Scientist: The target is a helix-turn-helix transcriptional regulator from Bacteroidota: MKTNACSFNKNPHPSPSASLKAIADTIYVIGGKWRLQIIVAVSERPRRFNELQRLLTGISARVLSNELKELELIGFIVRRVDAQTTPVLINYTLADYSFSLHEVVQAMIRWGLSHQELVKHSKP

The starting binder is a nanobody: QVQLVESGGGLVQPGGSLRLSCAASGFDFSESLMAWFRQAPGKEREGVSWLLSSGTPYTYVDSVKDRFTISRHNANNTVYLQMNMLKPEDTAIYYCAAREYLTLFLGESNYDYWGQGTQVTVSS

Predicted complex (target, then binder):
């Protein structure tokens, strides 16, 4: 995959089949329960492994480790080692390529907040 | 000690140009997310332009698109805002803002360091 951040396709009306393929590709890269949550948590500030595990209630250490490795491989996060501390401090921070997700993340947040308001005001 | 010092503001005629500068010190400029904000009289402070650590402009508020250009010069730890085709509604105090790590959240509450502001007045 190319690492050109902020490049977006501006075709506003792709065919249904092109749209389906685009969504499938998107889910392949950023789908799942934890991946975008990890990106948001790291976006707030640099995070250690144990901090992420506590923030993401219910994630196992094995799943978190795998997700972090995948996010680093894709290029969304950076694993930083501060060898000057005792014990050695390891933090995860955002990489530039994560900005390609900015509009996606903002749209998901806006939708999520709107949905939450709908549920709160719905009559059972 | 972190400092952001803006300069280059002033009085200009409609249609004119100004270049704002923001000299930064006391943090890792090369890894930072830099931004310009502005506050017009009686209005809330609003984001104007955002610049990734790579030197790539991320986005501009719609009202300044194609008229303003953000850039950085890492050798001098300086961010610039070139403002062309200035209009009376561009009149505001312009602030340089910085965050040491990239974030997907662009609102003013996510910036730790702020300059004192520089006045730009567009009037005949």
């Amino acid at each position: 995959m190319k690492t050109n951040a902020c490049s977006f396709n501006k075709n506003p009306h792709p065919s249904p089949s092109a749209s389906l393929k685009a969504i499938a590709d998107t889910i392949y890269v950023i789908g799942g329960k934890w991946r975008l949550q990890i990106i948001v948590a790291v976006s707030e500030r640099p995070r250690r492994f144990n901090e992420l595990q506590r923030l993401l209630t219910g994630i196992s250490a094995r799943v978190l480790s795998n997700e972090l490795k995948e996010l680093e491989l894709i290029g969304f996060i950076v694993r930083r080692v501060d060898a000057q501390t005792t014990p050695v401090l390891i933090n995860y921070t955002l990489a530039d390529y994560s900005f390609s997700l900015h509009e996606v993340v903002q749209a998901m947040i806006r939708w999520g907040l709107s949905h939450q308001e709908l549920v709160k005001h719905s009559k059972p | 000690q972190v400092q952001l010092v803006e300069s280059g503001g002033g009085l200009v005629q409609p249609g004119g140009s100004l270049r704002l500068s923001c000299a930064a010190s006391g943090f890792d400029f090369s890894e930072s997310l830099m931004a310009w904000f502005r506050q017009a009289p009686g209005k809330e402070r609003e984001g104007v332009s955002w610049l990734l650590s790579s030197g790539t402009p991320y986005t501009y508020v719609d009202s300044v698109k194609d008229r303003f250009t953000i850039s950085r010069h890492n050798a001098n730890n300086t961010v610039y805002l070139q403002m062309n085709m200035l209009k009376p509604e561009d009149t505001a105090i312009y602030y340089c803002a910085a965050r040491e790590y990239l974030t997907l959240f662009l609102g003013e509450s996510n910036y730790d360091y702020w300059g004192q502001g520089t006045q730009v007045t567009v009037s005949s």

Numbering each chain sequentially, how does it sit?

Colleague: The structures are modelled, so every effect on binding is a prediction rather than a measurement. The binder's CDR3 loop lies across target Ser43, Leu94, Phe99 and His102. CDR2 meets target Asp96 and Phe99, while Glu31 in CDR1 forms a salt bridge with target Arg80.

Scientist: What about Y101F, L104F and L106V together? Binder Tyr101 rests on target Pro46 and Thr93, binder Leu104 among target Leu94, Phe99 and Val105, and binder Leu106 against target His102.

Colleague: The combination is predicted to impair binding, so the start remains the running best. The design has no reliable placement, and no single change can be blamed.

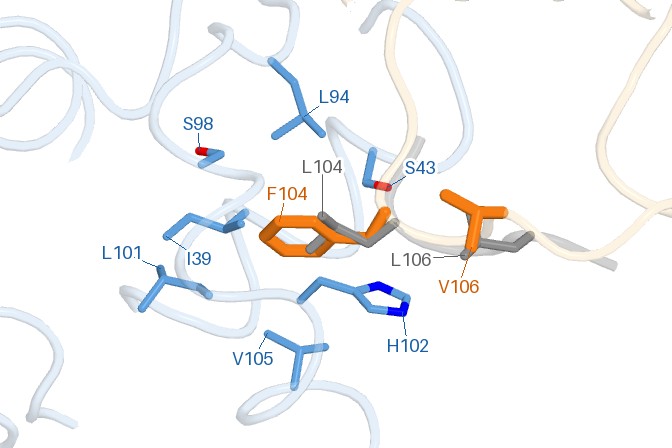
L104F and L106V near target Leu94, His102 and Val105, with old side chains gray, new ones orange and target residues blue. Here and below, any dashes link polar atoms that lie close in one sampled model; the description keeps to bonds found in a majority of the models.

Scientist: And T103Y, F105L and L106W? Binder Thr103 hydrogen-bonds to target Ser43, binder Phe105 touches target Val40, Ser43 and Ile109, and binder Leu106 meets target His102.

Colleague: That design is far inferior by the score, and its pose is uncertain. The added rings might crowd the interface, though their effects are not isolated.

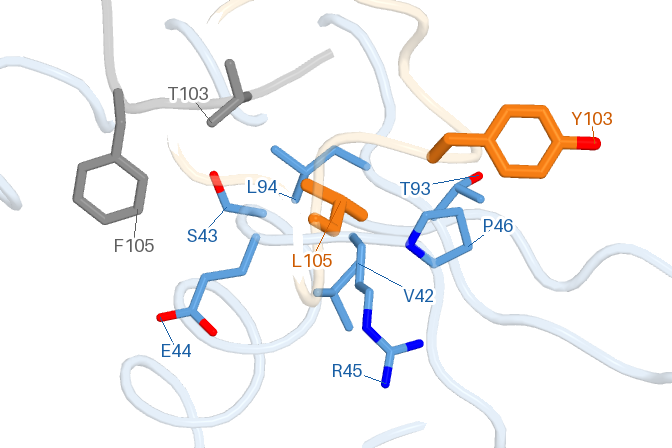
F105L and T103Y laid onto the earlier design's pose, near target Ser43, Glu44 and Leu94.

Scientist: What does T103L do alone? The threonine bonds to both the backbone and the side chain of target Ser43.

Colleague: It is expected to make a much weaker binder. No dependable contacts emerge, but leucine is bulkier and lacks a hydroxyl, so it probably suits this polar spot poorly.

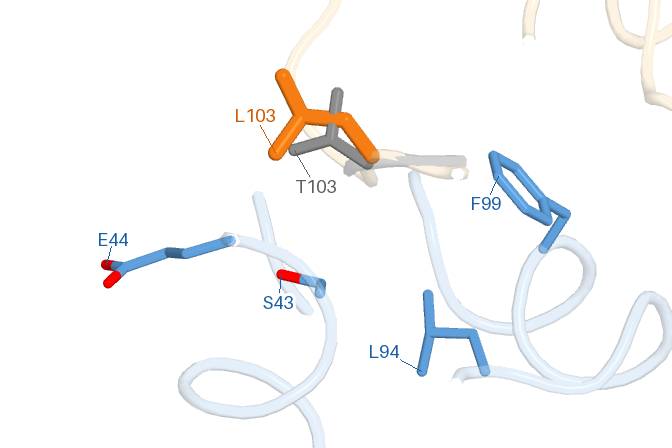
T103L beside target Ser43, Glu44, Leu94 and Phe99.

Scientist: Binder Arg99 hydrogen-bonds to the target backbone at Ser43 and Glu44. How does R99T fare?

Colleague: It is predicted to impair binding greatly, leaving the placement unresolved. Threonine is presumably too short to reach the backbone carbonyls available to arginine.

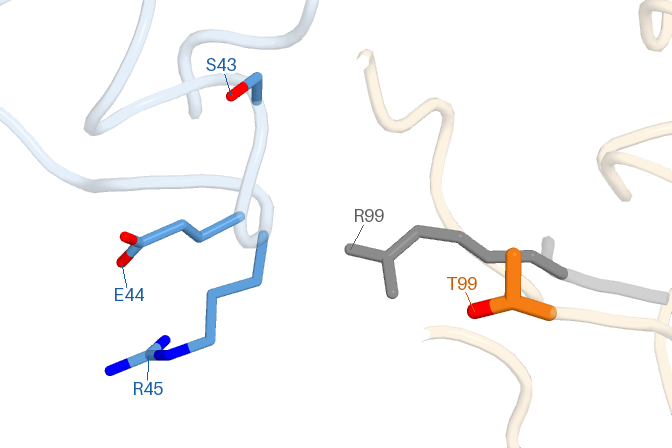
R99T with target Ser43, Glu44 and Arg45.

Scientist: Take L52V, S53R and F105V. Binder Leu52 touches target Phe99, binder Ser53 bonds to target Asp96, and binder Phe105 covers target Val40, Ser43 and Ile109.

Colleague: By the score, this is far inferior to the start. Without a trustworthy pose, lost hydrogen bonding and reduced hydrophobic contact are only possible explanations.

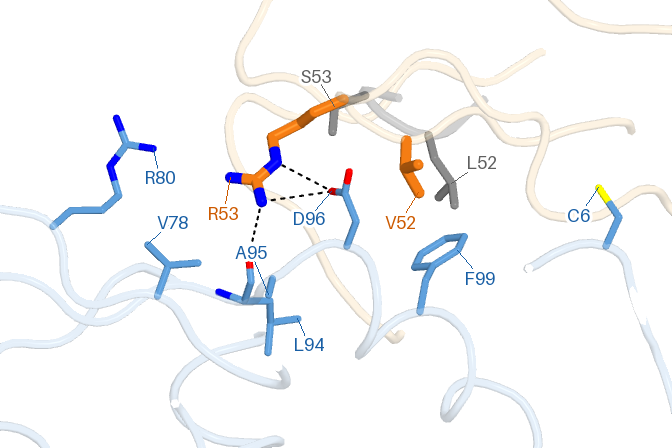
S53R and L52V near target Arg80, Asp96 and Phe99.

Scientist: Binder Ser54 hydrogen-bonds to target Asp96 through its backbone and side chain. What happens with S54N?

Colleague: It is predicted to improve binding and becomes the running best. The asparagine lies against target Asp96 without those bonds, and binder Leu104 loses contact with target Ser98. These contacts do not explain the gain.

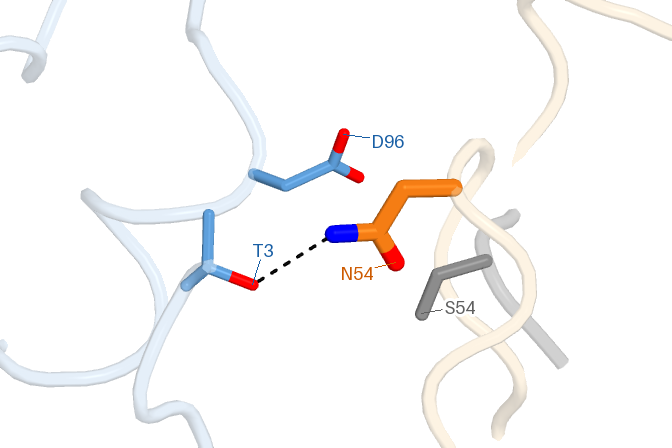
S54N with target Thr3 and Asp96.

Scientist: With S54N carried forward, what does T103L do, again replacing the threonine bonded to target Ser43?

Colleague: The design is expected to be a far weaker binder than the running best. It cannot be placed reliably, which again suggests a need for threonine's small, polar side chain.

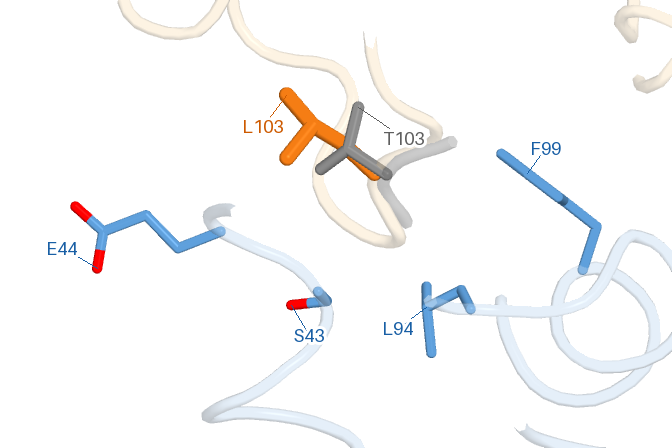
T103L near target Ser43, Glu44, Leu94 and Phe99.

Scientist: How about D28N, T56K and L104F? Binder Asp28 has no steady partner, binder Thr56 grazes target Ala5, and binder Leu104 nestles among target Ser43, Leu94, Phe99, His102 and Val105.

Colleague: This design is superior by the score, and all three changes join the running best. Binder Phe104 keeps those neighbours and adds target Ile39 and Ser98, while binder Asn28 and Lys56 make no lasting contact. Binder Thr103 loses its bond to target Ser43's side chain but keeps the one to its backbone. The ring may fill the hydrophobic pocket more fully, but it is not isolated here, and L104F also appears in the earlier, inferior design with Y101F and L106V.

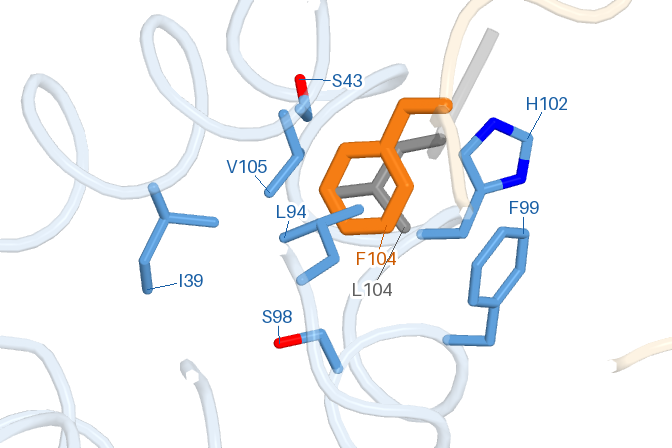
L104F among target Ile39, Leu94, Phe99, His102 and Val105.

Scientist: Binder Asn54 now touches target Asp96 and bonds to it through its own backbone. What about reverting with N54S?

Colleague: Predicted binding is essentially unchanged, so the asparagine stays. Serine regains its side-chain bond to target Asp96, while binder Ser53 loses a backbone bond to that residue, perhaps an even trade.

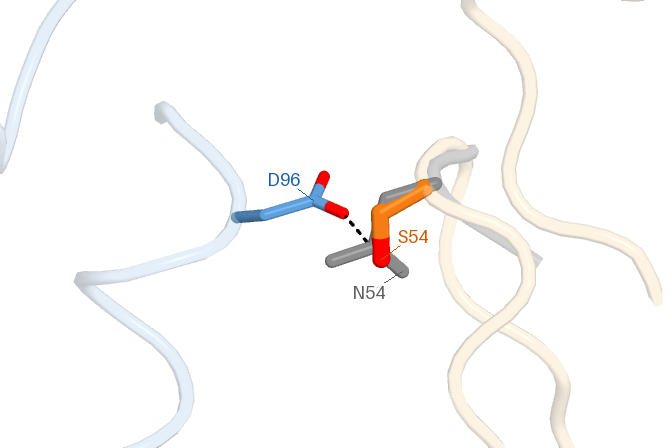
N54S beside target Asp96.

Scientist: And T103E, where the threonine bonds to the backbone of target Ser43?

Colleague: That is predicted to impair binding severely, with no clear pose. Like leucine, glutamate may be too large, and it cannot normally donate a side-chain hydrogen bond. Its charge might also repel target Glu44.

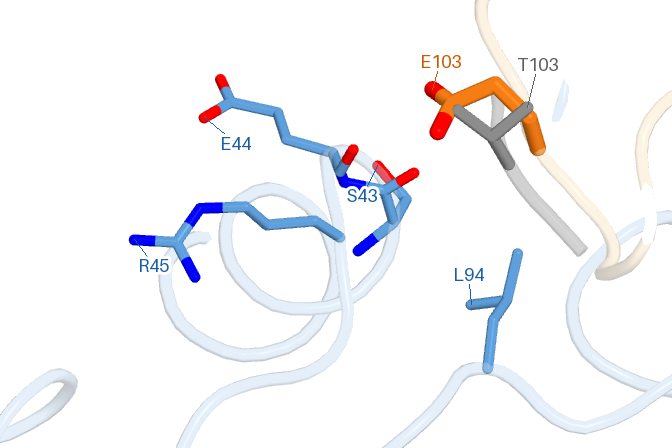
T103E with target Ser43, Glu44, Arg45 and Leu94.

Scientist: Binder Tyr101 now leans on target Pro46, Arg80 and Thr93. What comes of Y101R?

Colleague: A much weaker binder is expected. Its contacts are uncertain, but the change removes an aromatic surface and may put positive charge beside target Arg80.

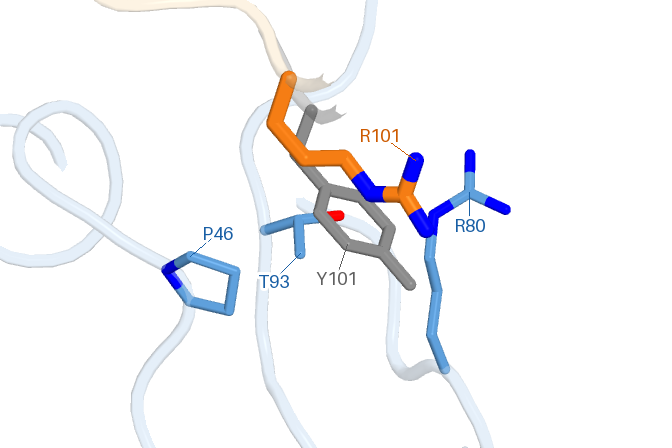
Y101R near target Pro46, Arg80 and Thr93.

Scientist: What about L52G, at the leucine resting on target Phe99?

Colleague: It is expected to be a stronger binder and becomes the running best. The glycine only brushes target Asp96, but binder Thr59 now meets target Phe99, and binder Tyr58 leaves target His102 and bonds to target Asp96. Removing the side chain may give its neighbours room to settle differently.

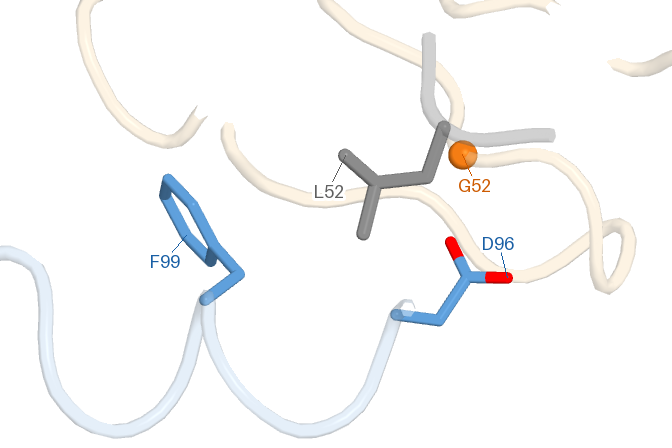
L52G with target Asp96 and Phe99.

Scientist: Binder Tyr111 has no consistent contact with the target. How does Y111L compare?

Colleague: It is about level by the score and is not kept. Leucine finds no steady partner either, which probably explains the indifference.

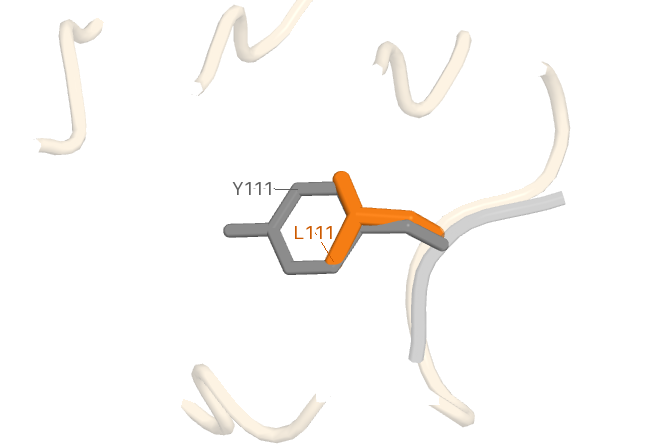
Y111L, with no target residue close enough to draw.

Scientist: Binder Leu102 lies along target Leu94, Ala95 and Asp96. What does L102I do?

Colleague: It is predicted to impair binding. Isoleucine keeps target Leu94 and Asp96 but misses Ala95. Binder Tyr101 also loses target Thr93, and binder Phe104 loses target Val40, a contact it has in the running best. Branching closer to the backbone may shift the loop.

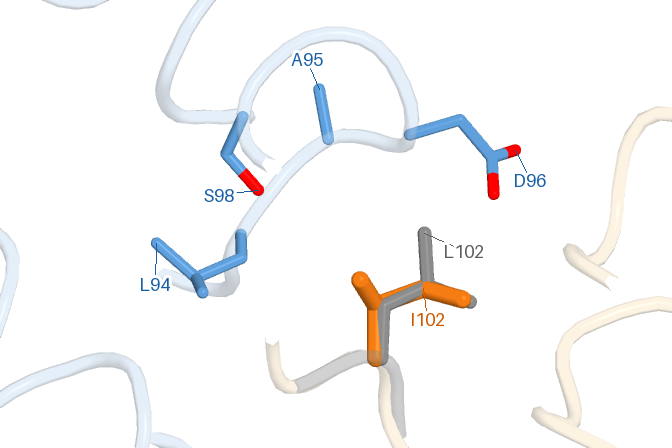
L102I beside target Leu94, Ala95, Asp96 and Ser98.

Scientist: Consider E31L, G52K and Y101Q. Binder Glu31 pairs with target Arg80, binder Gly52 skims target Asp96, and binder Tyr101 covers target Pro46 and Thr93.

Colleague: The design is far inferior by the score and has no convincing placement. Losing the salt bridge, filling the space beside glycine or removing the ring could each contribute.

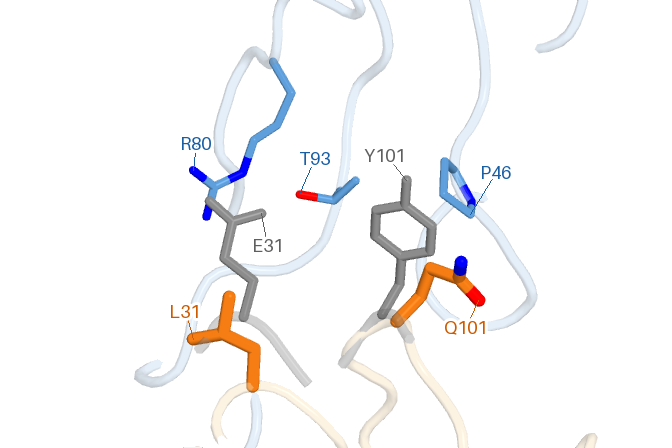
Y101Q and E31L near target Pro46, Arg80 and Thr93.

Scientist: And Y101D, L102P and F104I? The old residues touch, respectively, target Pro46 and Thr93, target Leu94 through Asp96, and the pocket around target Phe99.

Colleague: Together they are predicted to impair binding greatly. The pose is unresolved, so I can only suggest that proline distorts the loop or that the lost rings leave gaps.

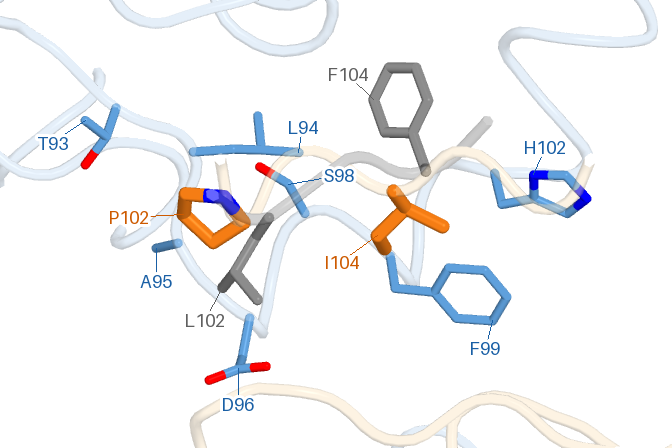
F104I and L102P laid onto the earlier design's pose, near target Leu94, Asp96 and Phe99.

Scientist: What about F104G alone? The phenylalanine contacts target Ile39, Val40, Ser43, Leu94, Ser98, Phe99, His102 and Val105.

Colleague: It is expected to be a far weaker binder. No reliable arrangement emerges, probably because glycine leaves the pocket empty and loosens the loop.

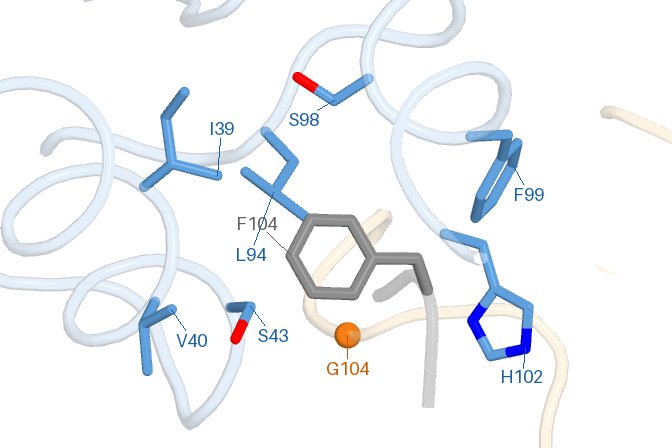
F104G among target Ile39, Val40, Leu94, Phe99 and His102.

Scientist: How do L102E, F104G and F105G fare? Binder Leu102 lines target Leu94 through Asp96, binder Phe104 occupies that pocket, and binder Phe105 touches target Ser43 and Ile109.

Colleague: By the score they are far inferior, and the contacts cannot be read with confidence. Stripping hydrophobic surface is the likely cause, but F104G alone already gives a large drop, so the other changes are hard to judge.

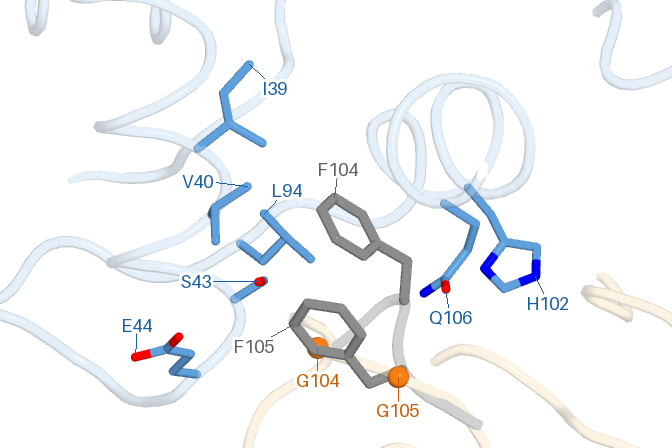
F104G and F105G laid onto the earlier design's pose, near target Val40, Ser43 and His102.

Scientist: Which design is best overall?

Colleague: The one carrying D28N, L52G, S54N, T56K and L104F: QVQLVESGGGLVQPGGSLRLSCAASGFNFSESLMAWFRQAPGKEREGVSWLGSNGKPYTYVDSVKDRFTISRHNANNTVYLQMNMLKPEDTAIYYCAAREYLTFFLGESNYDYWGQGTQVTVSS

It is far superior to the start by the score, and its interface is predicted with moderate confidence.

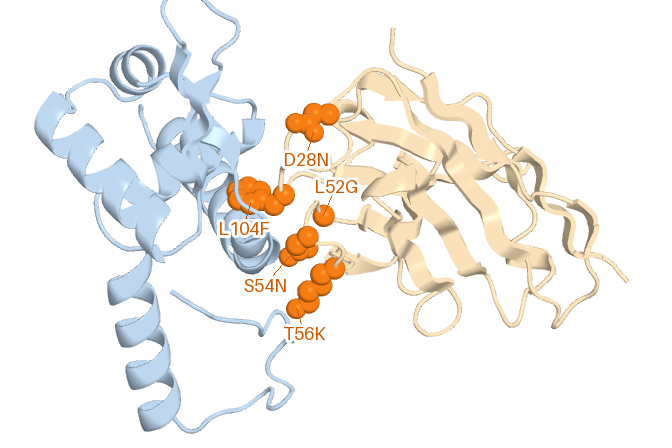
The final complex, with the target pale blue, the binder pale orange and side chains that differ from the start as orange spheres.

Scientist: So what does this target want from a binder?

Colleague: The predictions favor a hydrophobic CDR3 with polar anchors. Binder position 104 takes a large nonpolar side chain, phenylalanine in the best design, among target Ile39, Leu94, Phe99 and Val105. Around it, binder Tyr101 covers target Pro46, binder Leu102 suits target Leu94 through Asp96 better than isoleucine does, and binder Arg99 and Thr103 bond to the target backbone around Ser43. Binder Glu31, Phe105 and Leu106 also make contacts, though none is changed alone.

In CDR2, the predictions favor glycine over leucine at 52 and polar residues facing target Asp96, with serine or asparagine at 54. They disfavor shortening binder Arg99, putting arginine at 101, enlarging binder Thr103, and leaving the pocket at binder position 104 empty.